Q: The target is a tetratricopeptide repeat protein from Gammaproteobacteria: YRKAAEQGDADAQLNLGAMYAIGRGVKQDDVEAVKWFRKAAEQGHAEAQNGLGMMYKGRLGVKQDYFKAVKWYRKAA

The starting minibinder is: MSEEERLKFEIIARLKKAREEAKRVRAAHPEFSEELKRIIRFAEFFIDIARRKFEKYSAAQLAEKLDIVEGALERVKREAQ

Folding the sequences together gives this model.
């Protein structure tokens, strides 16, 4: 997933973000997870935008920010 | 129903099974509660993707997401034993 994610594949970026968030194959790291989710979300990837909203609402790797969570959920809709 | 569609439904069923197993393990092992909470949330996230975007994703792409969830769950289960 890393090579494709570095080349800009948004679904690979989503998968890499999930791997960091739950520690699958890498050391668990919420900061890295948010980084990869953000990259996909900024490309307009709806599922990654929804994933960022989940991270902000649940305080995973970022300070809880209800306004940012709504912003990313709205873009995913 | 095509074979690819059968595989996608099987993957969704396995994601749901993993979610429920993660809930059971979380109840039995409070020391892993936060890690299992993350696994449950991501299982739910991928179930929603698979159902809402069923035609967009190939069975192989959904299998990648299943592997992320099942692999993380199996690791926690081994550490809890």
């Amino acid at each position: 997933y890393r090579k494709a994610a570095e080349q800009g594949d948004a679904d690979a970026q989503l998968n890499l973000g999930a791997m960091y968030a739950i520690g699958r194959g890498v050391k668990q790291d919420d900061v890295e997870a948010v980084k990869w989710f953000r990259k996909a979300a900024e490309q307009g990837h709806a599922e990654a935008q929804n994933g960022l909203g989940m991270m902000y609402k649940g305080r995973l790797g970022v300070k809880q920010d209800y306004f940012k969570a709504v912003k990313w959920y709205r873009k995913a809709a | 129903m095509s074979e690819e569609e059968r595989l996608k439904f099987e993957i969704i069923a396995r994601l749901k099974k993993a979610r429920e197993e993660a809930k059971r393990v979380r109840a039995a092992h409070p020391e892993f509660s936060e890690e299992l909470k993350r696994i449950i949330r991501f299982a739910e996230f991928f179930i929603d993707i698979a159902r809402r975007k069923f035609e967009k994703y190939s069975a192989a792409q959904l299998a990648e997401k299943l592997d992320i969830v099942e692999g993380a769950l199996e690791r926690v289960k081994r550490e809890a034993q």

All structures and binding outcomes here come from computed models of the complex, not from measurements. What does swapping the binder's Arg38 to Lys and Glu64 to Tyr do?

A: Predicted binding is stronger, and this variant becomes the baseline. On helix 2, Lys38 keeps the salt bridge to target Asp30 and adds contact with Leu60. On helix 3, Tyr64 trades a hydrogen bond to target Asn15 for packing against Asn15 and Met19. Removing a negative charge near target Asp11 may help, though neither swap is tested alone.

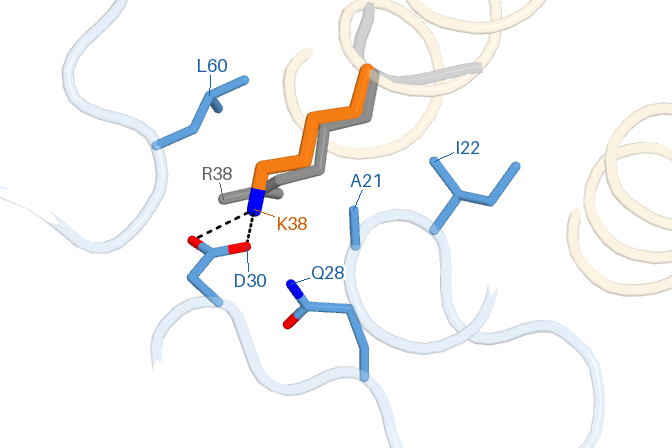
Arg38 to Lys near target Asp30 and Leu60, with the old side chain gray, the new one orange and target residues blue. In every panel, a dashed line is a polar contact in that particular model; the description keeps to bonds found in a majority of the models.

Q: What about Phe42 to Val with Lys56 to Tyr?

A: Predicted affinity falls sharply. Phe42, on helix 2, touches target Ala18, Ala21, Ile22, Phe37 and Met54, while the smaller valine reaches only Ile22. In the binder's loop, Tyr56 gives up lysine's salt bridge to target Glu47. Either loss could matter.

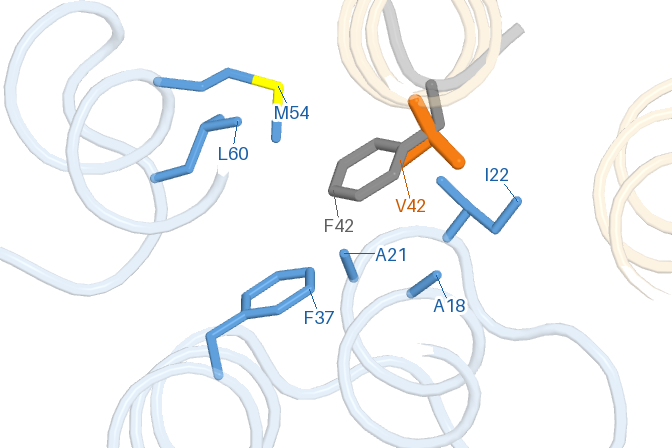
Phe42 to Val among target Ala18, Ala21, Ile22, Phe37 and Met54.

Q: And Ile49 to Met, on helix 2?

A: It comes out behind in the prediction. Methionine keeps isoleucine's contact with target Glu47 and adds Leu14, so the contacts don't explain the drop.

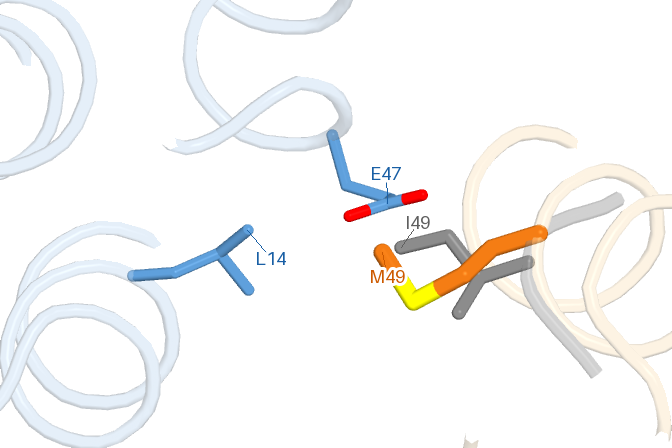
Ile49 to Met beside target Leu14 and Glu47.

Q: How do Lys53 to Arg and Tyr57 to Arg fare in the loop?

A: Predicted binding is weaker. Arg53 keeps the salt bridge to target Glu47. Arg57 replaces tyrosine's hydrogen bond and packing there with salt bridges to target Asp11 and Glu47 and a hydrogen bond to His45. Binder Lys56 loses its own bridge, perhaps because the positive charges compete.

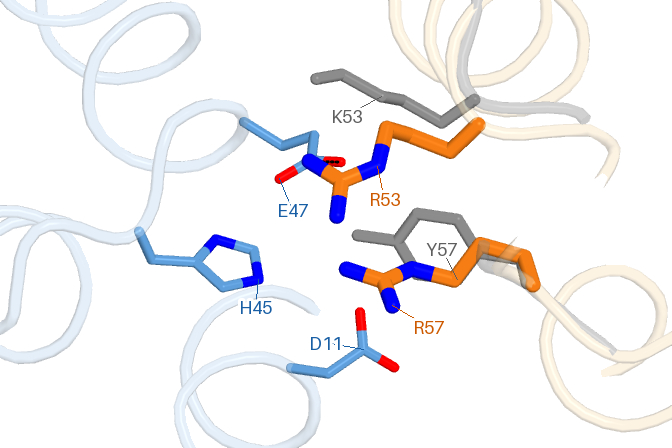
Tyr57 to Arg and Lys53 to Arg near target Asp11, His45 and Glu47.

Q: What happens with Phe46 to Ile?

A: By the model, this variant is far less likely to bind. The ring on helix 2 rests against target Leu14 and Ala18, which a shorter, branched side chain may cover poorly. The variant cannot be placed reliably, so its contacts are unknown.

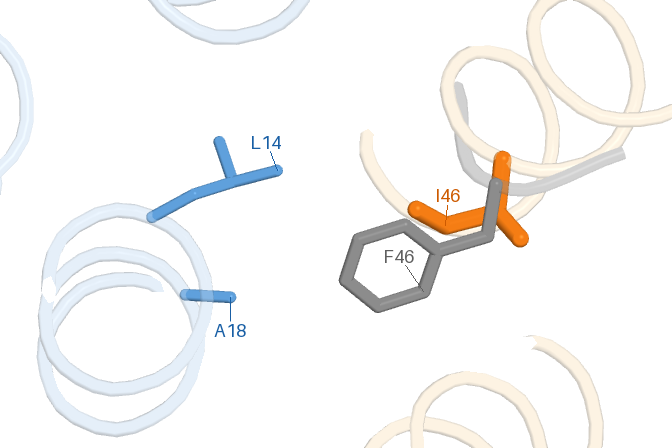
Phe46 to Ile beside target Leu14 and Ala18.

Q: And Tyr57 to Glu?

A: Predicted affinity falls. Tyrosine's hydrogen bond and packing with target Glu47 disappear, as does the salt bridge from binder Lys56. The new glutamate sits near target Asp11, which probably repels it.

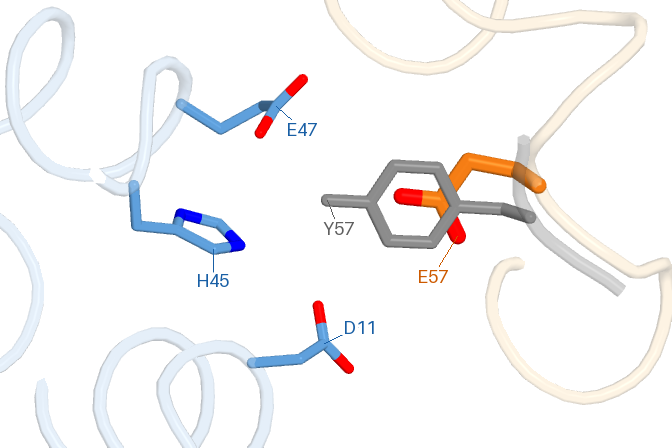
Tyr57 to Glu near target Asp11, His45 and Glu47.

Q: What does Ala72 to Arg do on helix 3?

A: Predicted binding is much weaker. Alanine lies against target Ile22, where a long, charged side chain may not fit, though the model offers no dependable arrangement to check that against.

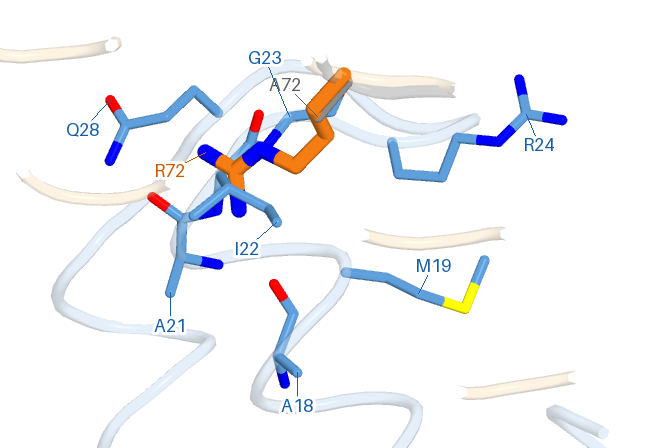
Ala72 to Arg, overlaid on the earlier design's pose, near target Ala21, Ile22 and Arg24.

Q: How about Arg41 to Met with Lys53 to Asn?

A: The pair comes out ahead in the prediction and joins the baseline. On helix 2, Arg41 only grazes target Met54, Gly58 and Leu60, whereas Met41 settles against Met54, a plausible hydrophobic match. Asn53 stays against target Glu47, with a hydrogen bond replacing the salt bridge. Their contributions can't be separated.

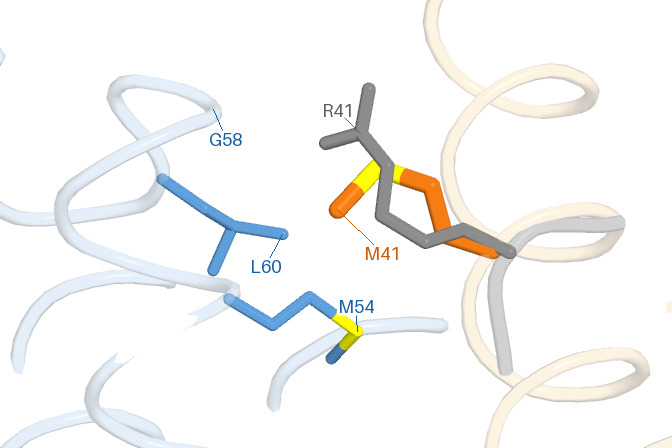
Arg41 to Met beside target Met54, Gly58 and Leu60.

Q: And Ile39 to Ser with Gln61 to Ile?

A: Predicted affinity falls steeply, and the binder's placement becomes uncertain. Ile39 on helix 2 leans on target Ile22, while Gln61 on helix 3 just brushes target Asp11. Losing hydrophobic contact at the first or putting a nonpolar group beside a charge at the second could be responsible.

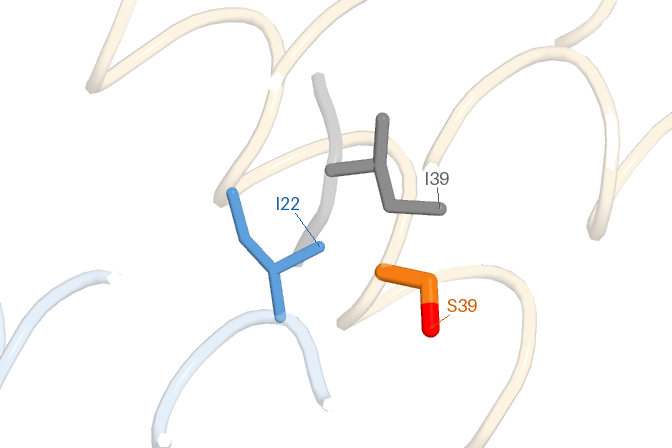
Ile39 to Ser beside target Ile22.

Q: What comes of Tyr64 to Gln?

A: The model makes binding less likely. Glutamine still touches target Tyr1, but hydrogen-bonds to Asn15 instead of packing against it. The ring's broad surface seems to be worth more than that bond.

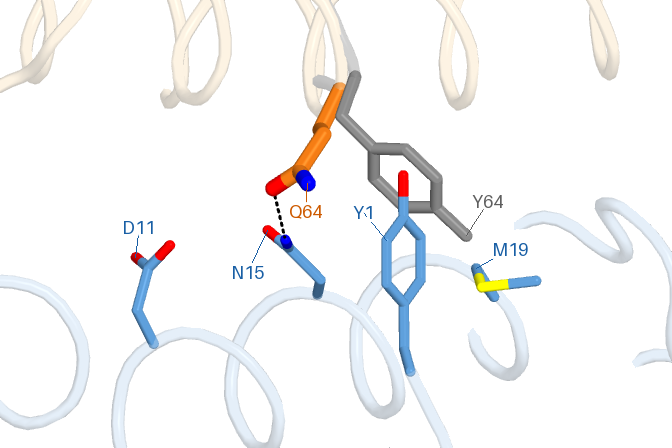
Tyr64 to Gln near target Tyr1, Asp11, Asn15 and Met19.

Q: What about Leu7 to Arg, on helix 1?

A: It lands far behind in the prediction. Neither side chain makes lasting contact with the target, so there is no direct explanation. Contacts shift at binder Phe42, Phe45 and Phe46, suggesting an indirect effect on how the helices sit.

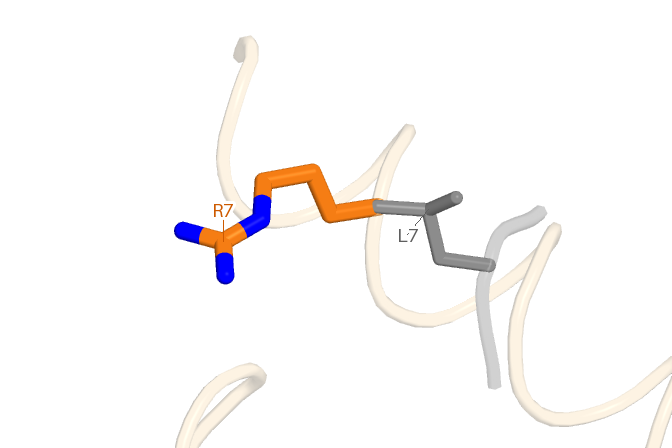
Leu7 to Arg, with no target residue close enough to draw.

Q: And Phe45 to Ile together with Ala72 to Leu?

A: Predicted binding is far weaker, with no trustworthy model of the complex. In the baseline, Phe45 on helix 2 nestles among target Leu14, Phe37, Gly51 and Met54. Isoleucine may underfill that space, or Leu72 may crowd target Ile22.

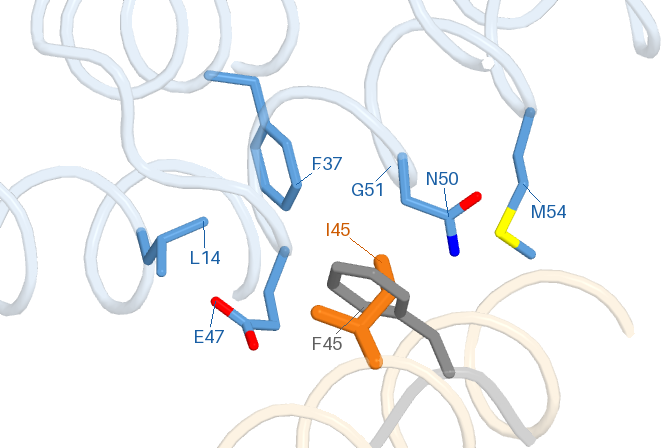
Phe45 to Ile among target Leu14, Phe37, Gly51 and Met54.

Q: How does Phe45 to Trp fare?

A: There is a large fall in predicted affinity. Tryptophan keeps the same neighbors and adds a hydrogen bond to target Asn50, while binder Asn53 loses its packing against target Glu47. These changes hardly explain so large an effect, though the bigger ring may strain the fit.

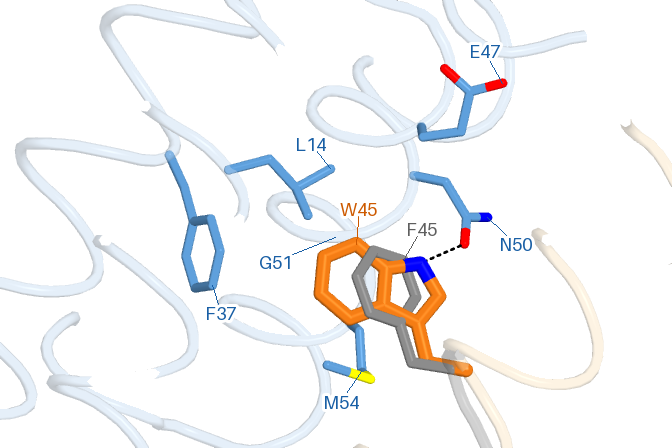
Phe45 to Trp among target Leu14, Phe37, Asn50, Gly51 and Met54.

Q: What does Lys37 to Arg do on helix 2?

A: Predicted affinity rises, making this the new baseline. Lysine has no stable partner, but arginine hydrogen-bonds to the backbone of target Gly58, and binder Met41 gains contact with target Leu60. These gains apparently outweigh the like charge of nearby target Arg59.

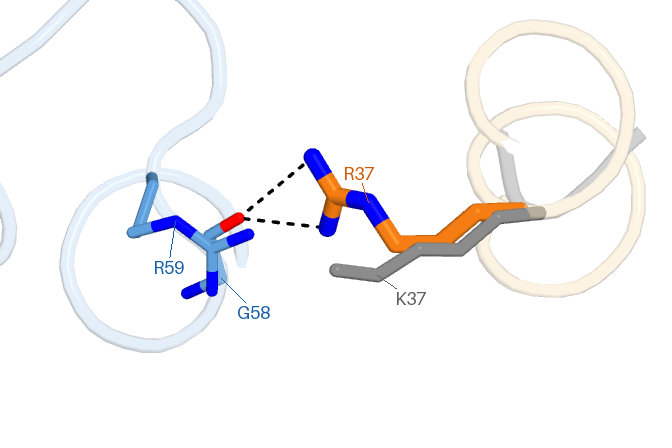
Lys37 to Arg beside target Gly58 and Arg59.

Q: And Met41 to Phe?

A: This variant is less likely to bind, by the model. The ring keeps target Met54 and Leu60 and adds Met55, but binder Phe42 loses touch with target Met54. Flexible methionine may share the patch more easily.

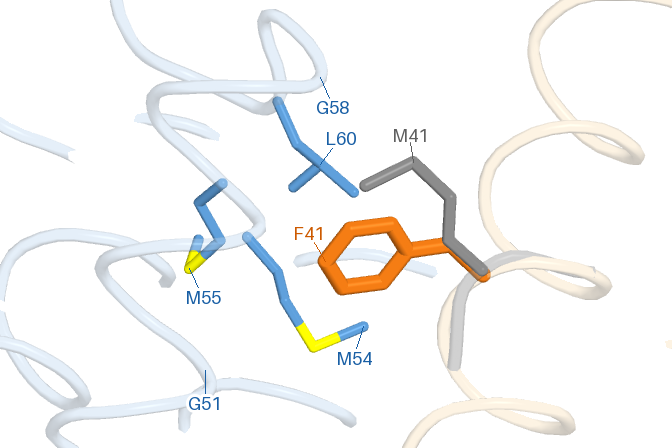
Met41 to Phe near target Met54, Met55 and Leu60.

Q: What about Lys38 to Tyr with Gln61 to Asn?

A: Predicted binding weakens. Tyr38 touches target Asp30 and Leu60, but offers Asp30 a hydrogen bond in place of a salt bridge. Asn61 turns a glancing contact with target Asp11 into a hydrogen bond. The lost charge pair is a possible cause, though neither swap is isolated.

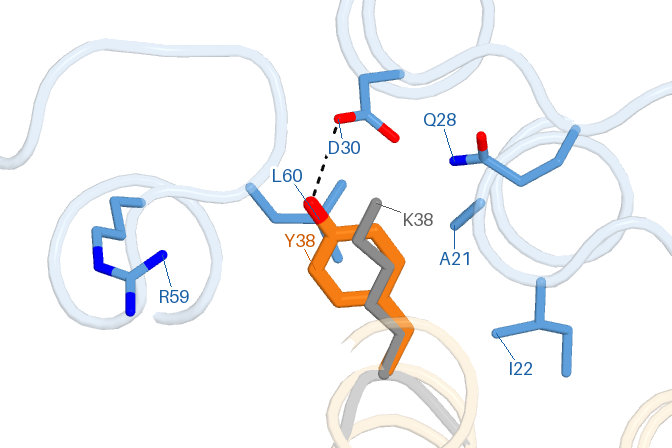
Lys38 to Tyr near target Asp30 and Leu60.

Q: Which design is best overall?

A: The one carrying Lys37 to Arg, Arg38 to Lys, Arg41 to Met, Lys53 to Asn and Glu64 to Tyr. Its predicted binding is much stronger than the starting design's, and its interface is modelled with confidence.

Its sequence is: MSEEERLKFEIIARLKKAREEAKRVRAAHPEFSEELRKIIMFAEFFIDIARRNFEKYSAAQLAYKLDIVEGALERVKREAQ

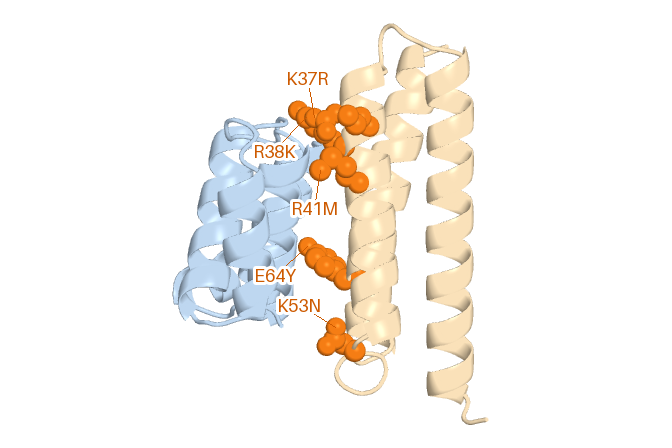
The whole final complex, with the target pale blue, the binder pale orange and side chains that differ from the start as orange spheres.

Q: What does this target want from a binder?

A: The predictions favor a hydrophobic center of binder Phe42, Phe45 and Phe46, covering target Leu14, Ala18, Ile22, Phe37 and Met54. Around it, they favor nonpolar Ile39, Ile49 and Ile68, flexible Met41, aromatic Tyr64 and small Ala72 on the binder.

At the rim, they favor matched polar partners: binder Arg37 with the backbone of target Gly58, Lys38 with target Asp30, Lys65 with target Asp11, Asp67 with target Arg24, and Asn53, Lys56 and Tyr57 around target Glu47. Some of these positions are never varied, or never alone, so their roles are less certain.

The predictions argue against resizing the central rings, adding bulk at binder position 72, placing negative charge near target Asp11, or putting arginine at binder position 7. Extra contacts alone are no guarantee of stronger predicted binding.